The starting design is a 67-residue minibinder that lays its second and third helices against a glyoxalase family protein from Lachnospiraceae. All structures and binding effects described here are computed, not measured.

Target: MKGEFMIDHIAFVVADPKKTAALLEQFGYQVYRETPHHGGSVEMEDPSQKGLIIELCTKRPQDGVGFNHACLRLESREEYEKMVSGGMKFTGELHLSPDSGRYINNHVDDDQIKWQITI

Starting binder: MDEIEELLDRLIKRVEASGDDSQDAKNFLRFLKFAKKVVRESGKRGSERLVRILFIIDPEEVEKYLN

Folding the sequences together gives this model.
């Protein structure tokens, strides 16, 4: 059940986040913030369409280039608990992200898409 | 079926038919399927945005499967 959520960000693994960020700036994106996550990440936002962040993660040797995950922001822990009681399987426990200050968990679906949830 | 969903279906079919099991091909396929779910759940504007982002971020995979 995904009824009360919004897309928080979409993450891509790229060889050079600063190079890709510069390309996205030519299309109207702006750097939202930089974080140490995934070996250094650059988050981009289109100011004309707030609420969607594009996270550019530095490729590590174990990574493939391209799409890594989509993150959904839930309105409450209640929405998360409904997912759990409805049978959604998460990869770990709900835990605090030091980068965002919000609680997160992950789910991998039948298409092998990694969905991150944040509260 | 709109043009965005038809494009996504065509690319998905081509990636699956290629037999390419590289991590890059898998990530590309996963994004195409993600974008298709957005079309079905949220309509066309979100998917157009995702497709444009894909063309900017992962042009090598786009070129490989569009040709």
């Amino acid at each position: 059940m995904k009824g009360e959520f919004m897309i928080d960000h979409i993450a891509f693994v790229v060889a050079d986040p600063k190079k890709t960020a510069a390309l996205l700036e030519q299309f109207g994106y702006q750097v939202y913030r930089e974080t140490p996550h995934h070996g250094g990440s650059v988050e981009m936002e289109d100011p004309s369409q707030k609420g969607l962040i594009i996270e550019l993660c530095t490729k590590r040797p174990q990574d493939g280039v391209g799409f890594n995950h989509a993150c959904l922001r839930l309105e409450s822990r209640e929405e998360y608990e409904k997912m759990v009681s409805g049978g959604m399987k998460f990869t770990g426990e709900l835990h605090l992200s030091p980068d965002s200050g919000r609680y997160i968990n992950n789910h991998v679906d039948d298409d092998q898409i990694k969905w991150q949830i944040t509260i | 079926m709109d043009e965005i969903e038809e494009l996504l279906d065509r690319l998905i079919k081509r990636v699956e038919a290629s037999g390419d099991d590289s991590q890059d091909a898998k990530n590309f396929l996963r994004f195409l399927k993600f974008a298709k779910k957005v079309v079905r759940e949220s309509g066309k504007r979100g998917s157009e945005r995702l497709v444009r982002i894909l063309f900017i971020i992962d042009p090598e995979e786009v070129e490989k499967y569009l040709n």

The binder's helix 2 sets F31 and F34 against target I10, F12, F67, A70 and W115. To one side, its D24 and N27 hydrogen-bond to a target loop, and to the other, its K33 and K37 form salt bridges with target D111. Helix 3 brings I53, I56 and I57 onto a hydrophobic surface of strand and helix. This design is the first baseline, and mutations always refer to the binder.

What does R30A/A35S/I57M do? In helix 2, R30 rests on target F67, Q112 and I113, while A35 has no steady contact. In helix 3, I57 touches target F12.

Predicted binding is essentially unchanged, so the baseline stays. A30 keeps only target F67, S35 makes no steady contact, and M57 adds target T20 and L24. The arginine may be dispensable, or the methionine may offset its loss.

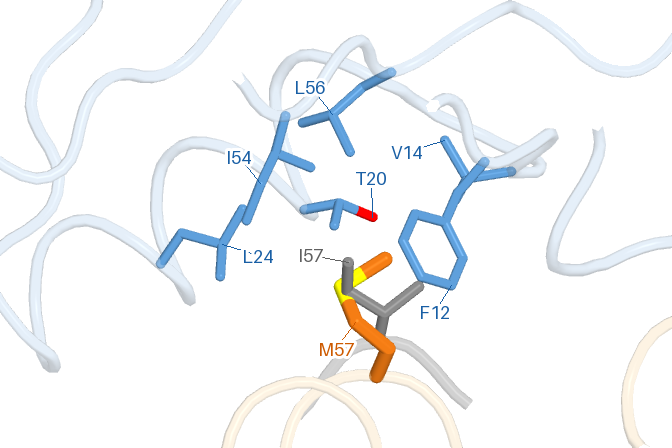
I57M is shown among target F12, T20 and L24, with the old side chain gray, the new one orange and target residues blue. Only one of the repeated predictions is pictured each time, with dashes for its possible hydrogen bonds; the text goes by what most predictions agree on, which may be fewer bonds.

How does N27Y/K33R fare in helix 2? N27 hydrogen-bonds to the backbone of target G64 and V65, and K33 pairs with target D111.

The calculation strongly disfavors this mutant. Y27 spreads over the loop and reaches target V13 but makes neither hydrogen bond, while R33 touches target D111 without a salt bridge. Extra packing seems a poor substitute for polar contacts, though the two mutations cannot be separated here.

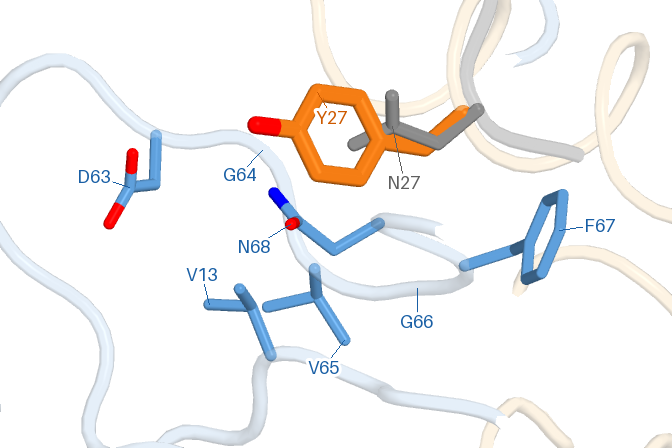
N27Y is shown beside target V13, G64, V65, G66 and F67.

What follows from F31W/R49H? F31, in helix 2, lies against target F12 and F67. R49, in helix 3, hydrogen-bonds to target Q49 and touches target L52.

The mutant is a poorer predicted binder. W31 adds target I10, and H49 moves its hydrogen bond to target Y29 while touching target D46 and Q49. The larger indole may fit less comfortably, but the contacts do not show which mutation is responsible.

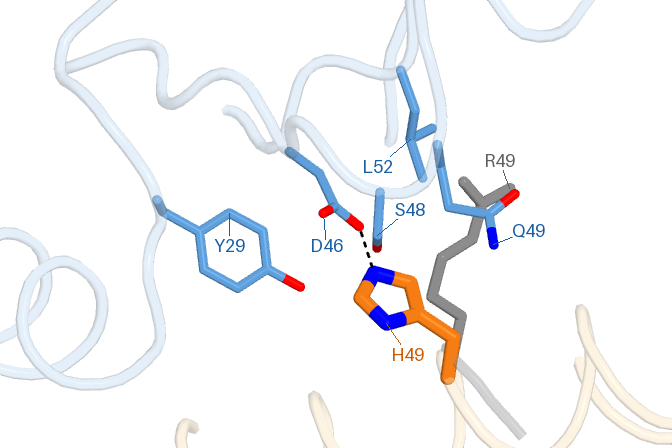
R49H appears with target Y29, D46, Q49 and L52.

Does Q23K/R30Q/R45K shift the prediction? In helix 2, Q23 touches target G64, and R30 lies along target F67, Q112 and I113. R45, in helix 3, has no steady partner.

Expected affinity stays about level, and the mutations are set aside. K23 hydrogen-bonds to the backbone of target Q62, Q30 keeps the arginine's partners, and binder K33 loses its salt bridge. Packing at position 30 apparently needs no positive charge.

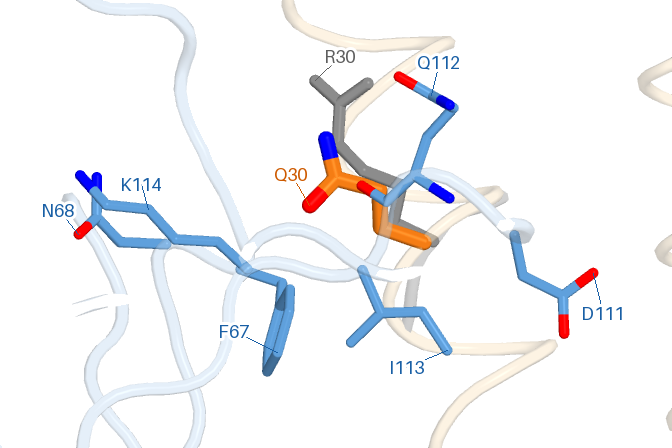
R30Q is drawn against target F67, Q112 and I113.

What about S42Q/S47G? Neither S42 in helix 2 nor S47 in helix 3 makes steady contact with the target.

Predicted binding is improved, and this mutant becomes the baseline. Q42 touches target F5 and hydrogen-bonds to its backbone, while G47 has no steady partner. Binder F34 gains target I7, and binder N27 loses its bond to target G64. Glutamine plausibly spans a gap that serine cannot, although S47G may also contribute.

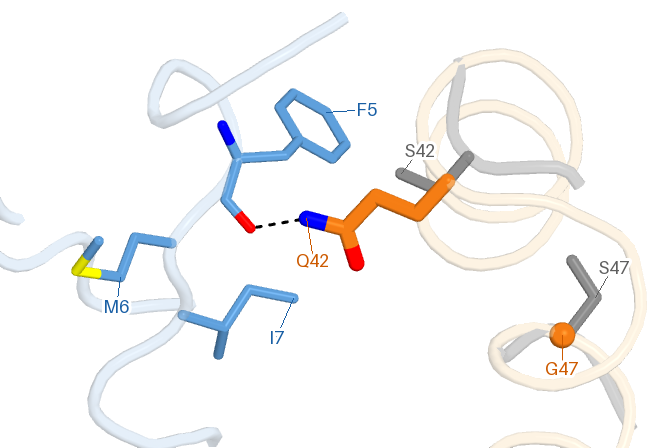
S42Q and S47G are shown with target F5, M6 and I7.

How does the model respond to N27F/R30L/I56L? N27 and R30 now hydrogen-bond to the target backbone at V65 and Q112, respectively. I56, in helix 3, nestles against target L23, L24 and F27.

By the model, this mutant is far less likely to bind. It cannot be placed reliably on the target, so its contacts are unknown. Neither phenylalanine nor leucine has a side chain able to make those hydrogen bonds, which is one possible cause.

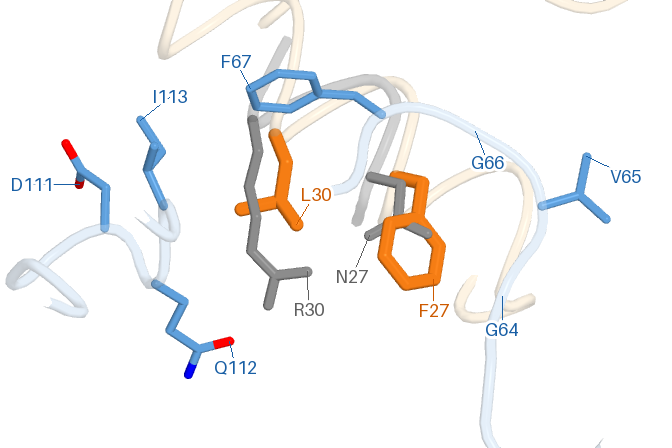
N27F and R30L appear near target V65, G66, F67 and Q112.

What happens when helix 3 carries L50V/I53F/I57L? L50 only grazes target I10 and L52, I53 sits on target F12 and I54, and I57 also meets target F12.

These mutations are expected to reduce affinity. V50 brushes target I10 and L57 keeps target F12, but F53 leaves that ring to lie on target Y29, L52 and I54. Binder R52 gains a hydrogen bond and a salt bridge. The shift at position 53 may outweigh those gains, though it is not tested alone.

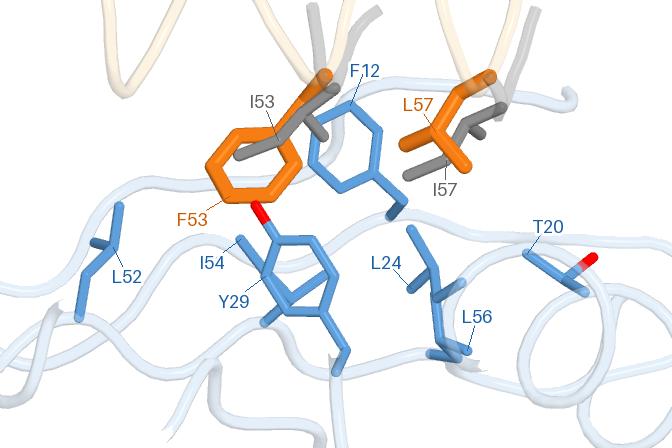
I53F and I57L are shown among target F12, Y29, L52 and I54.

What does R49I do by itself? The arginine hydrogen-bonds to the backbone of target Q49 and leans on target L52.

Predicted binding hardly moves, and the baseline is retained. I49 touches only target Q49, without a hydrogen bond, and binder F34 loses target I7. The arginine's bond seems to be worth little, perhaps because water competes for this loop.

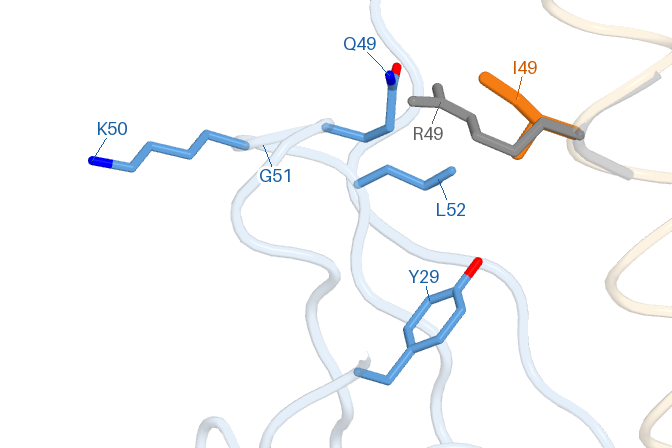
R49I is drawn beside target Q49 and L52.

And I56Y? This isoleucine in helix 3 meets L23, L24 and F27 on a target helix.

The mutation is disfavored by the calculation. Y56 keeps target L24 and F27 but trades target L23 for Y29. Elsewhere, binder N27 regains its bond to target G64, and binder F34 loses target I7. A compact aliphatic side chain probably suits this hydrophobic patch better than a long ring with a polar tip.

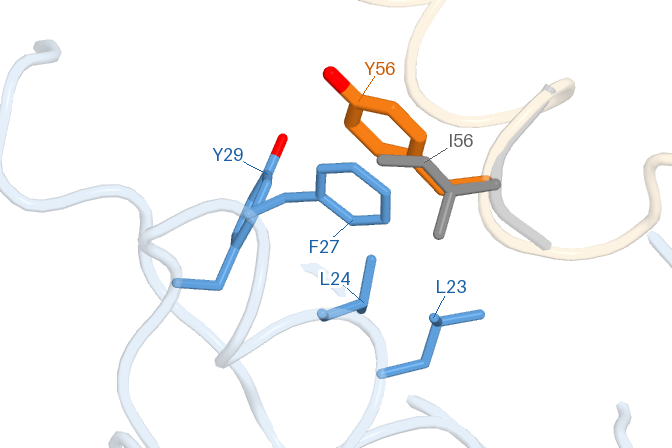
I56Y appears against target L23, L24, F27 and Y29.

Where does L29I/E41R/F55Y lead? E41, in helix 2, touches target F5. Neither L29 in that helix nor F55 in helix 3 has a steady contact.

The result is a better predicted binder and the new baseline. R41 keeps target F5 and reaches target M1, hydrogen-bonding to its backbone, while binder I57 gains target T20. Arginine's length and donor groups offer a likely explanation, but I29 and Y55, still without steady contacts, could act indirectly.

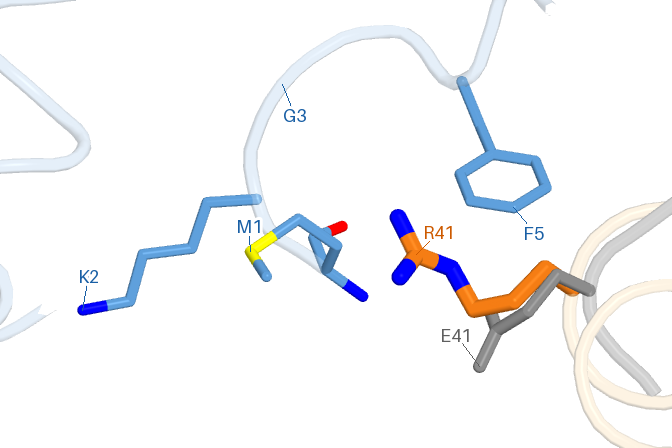
E41R is shown with target M1 and F5.

How does K33N/R41Y/I53L compare? K33 forms a salt bridge with target D111, R41 engages target M1 and F5, and I53 rests on target F12 and I54.

Predicted binding is reduced. The neutral N33 touches target D111 without pairing charges, Y41 has no steady contact, and L53 keeps the same partners. Binder R49 also loses target L52. Since the K33 salt bridge disappeared earlier at no evident cost, the loss at position 41 or the altered branching at 53 may matter more.

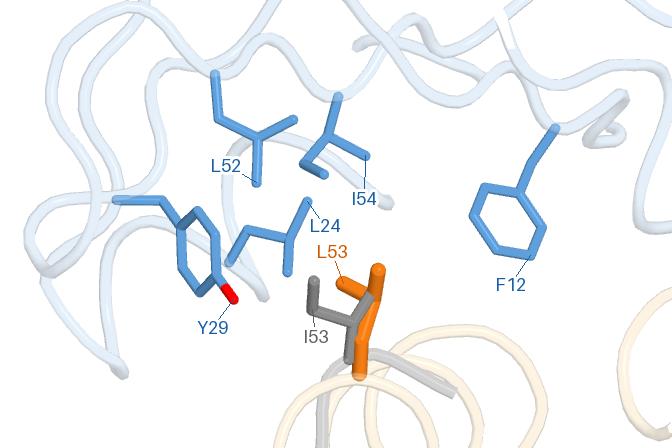
I53L is drawn near target F12, L52 and I54.

What is the effect of V38A? This valine in helix 2 touches target F5.

The model makes this mutant less likely to bind. A38 has no steady contact, and binder I57 loses target T20. Alanine is probably too short to cover the aromatic side chain that valine reaches.

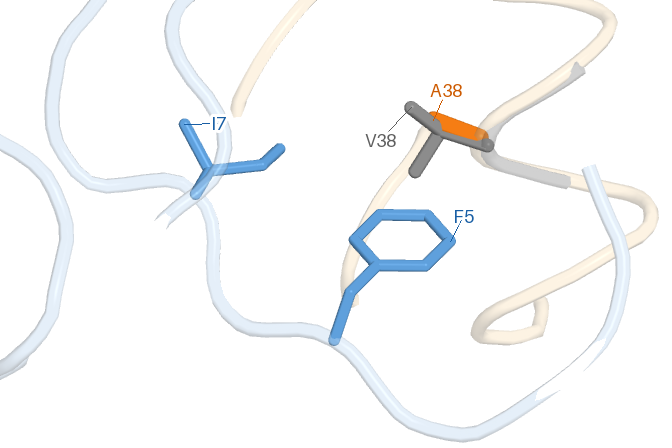
V38A appears beside target F5 and I7.

What comes of N27Y/I53M? N27 bonds to the backbone of target V65 and touches target G66 and F67, while I53 meets target F12 and I54.

The pair is expected to reduce affinity. Y27 lies along target G64, V65 and G66 with no hydrogen bond. M53 keeps the isoleucine's partners, and binder R49 loses target L52. Suspicion again falls on the missing amide at position 27, though a second mutation clouds the reading.

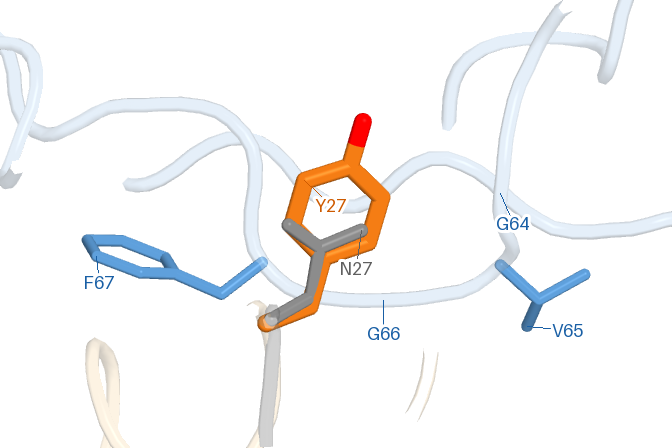
N27Y is shown along target G64, V65, G66 and F67.

What does N27M show alone? It replaces the same asparagine, bonded to target V65, with a flexible nonpolar side chain.

The mutant is a poorer predicted binder. M27 touches target V65 and G66 without a hydrogen bond, and binder D24 loses its own bond to that loop. Binder R30 and I57 also let go of target F67 and T20, respectively. The asparagine likely holds the loop in register for its neighbors, consistent with every replacement tried here.

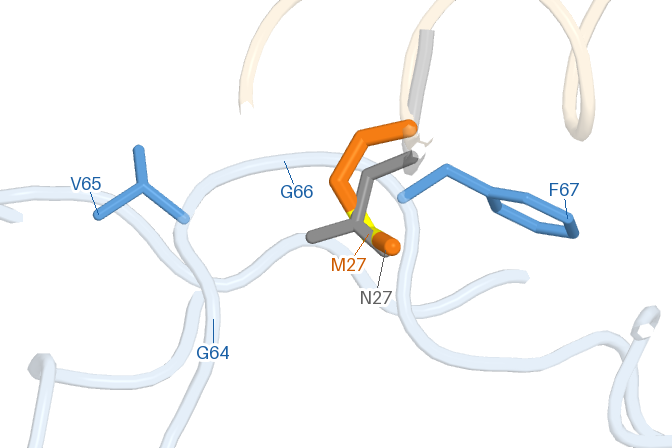
N27M is drawn with target V65, G66 and F67.

How does helix 2 take F31V/R41M/Q42I? F31 lies against target F12 and F67, while R41 and Q42 hydrogen-bond to the target backbone at M1 and F5.

Predicted binding is sharply reduced, and the model finds no dependable arrangement for the complex. Removing an aromatic ring along with two hydrogen-bonding side chains may loosen two parts of the interface at once, but their shares are unknown.

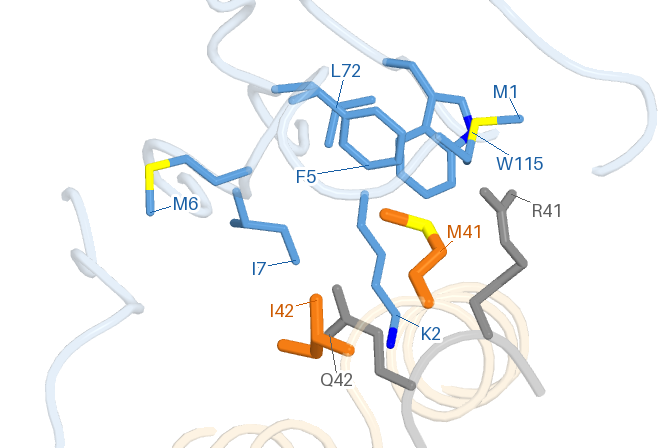
R41M and Q42I appear with target M1, F5 and I7.

What does the calculation make of R30Q/K37I/R49I? R30 touches target F67 and bonds to the backbone of target Q112. K37 pairs with target D111 and lies on target I113 and W115, and R49 bonds to target Q49.

The mutant is neither clearly favored nor disfavored, so the baseline stands. All three polar links disappear, but Q30 still meets target F67 and Q112, I37 meets target F5 and W115, and I49 meets target Q49. Either those links contribute little, or new packing and a restored bond from binder N27 to target G64 compensate.

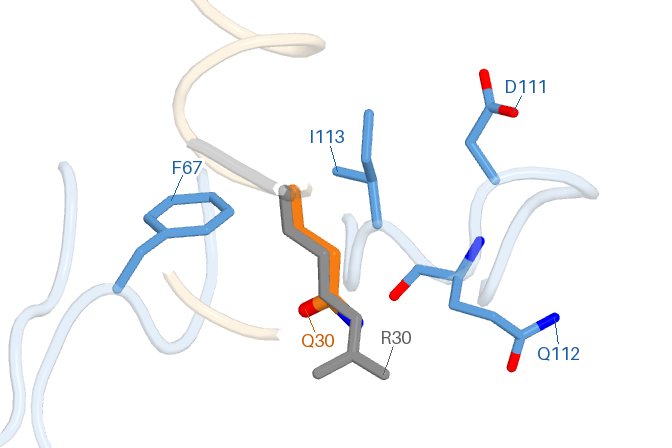
R30Q is shown beside target F67 and Q112.

How does I57F fare? This isoleucine in helix 3 sits against target F12 and T20.

The mutation is expected to reduce affinity greatly. Yet F57 keeps both partners and adds target L56, and binder K37 gains a salt bridge with target D109, so the contacts do not explain the result. A rigid ring may crowd a space that accommodated the flexible methionine earlier.

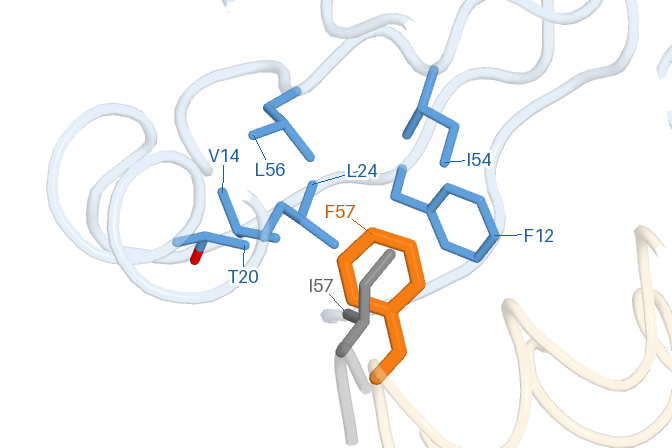
I57F is drawn among target F12, T20 and L56.

What does D2S do? D2 lies in the loop at the binder's N-terminus and has no steady contact with the target.

The calculation favors this mutant, which becomes the baseline. S2 has no steady contact either, so the interface offers no explanation. Removing a negative charge might alter long-range electrostatics or the start of the first helix.

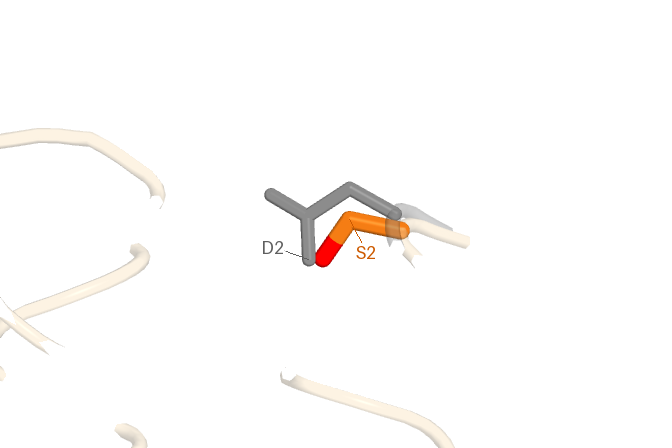
D2S is shown with no target residue close enough to draw.

The best design overall carries D2S/L29I/E41R/S42Q/S47G/F55Y. It is a far better predicted binder than the start, with a confidently modelled interface.

Final binder: MSEIEELLDRLIKRVEASGDDSQDAKNFIRFLKFAKKVVRRQGKRGGERLVRILYIIDPEEVEKYLN

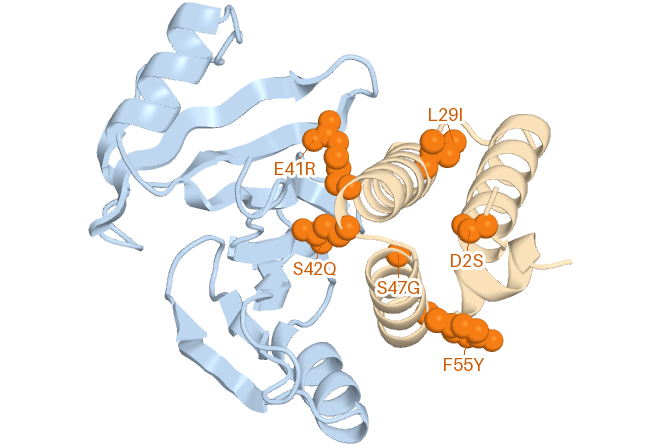
The whole final complex is shown with the target pale blue, the binder pale orange and side chains that differ from the start as orange spheres.

Against this target, the predictions favor a closely fitted hydrophobic center. Binder F31 and F34 cover the region around target I10, F12, F67 and W115, while binder I53, I56 and I57 meet target F12, I54 and the neighboring helix. Aromatic replacements at 56 and 57 are each disfavored alone. Every mutant altering 31 or 53 is also disfavored, although those mutations always come with others.

At the edges, the predictions favor side chains that hydrogen-bond to the target's loop backbone, most clearly binder N27 at target V65. Around target F5, they favor valine over alanine at binder position 38 and, on evidence from combined mutations, long polar residues at 41 and 42. In the final model, Q42 keeps its bond to target F5, while R41 touches that residue but no longer holds target M1.

Binder position 49 is more forgiving, as 30 and 37 appear to be in combination. What the predictions advise against is removing the amide at 27, shrinking 38, or swapping the interface isoleucines of helix 3 for rings, even when the larger residue touches more of the target.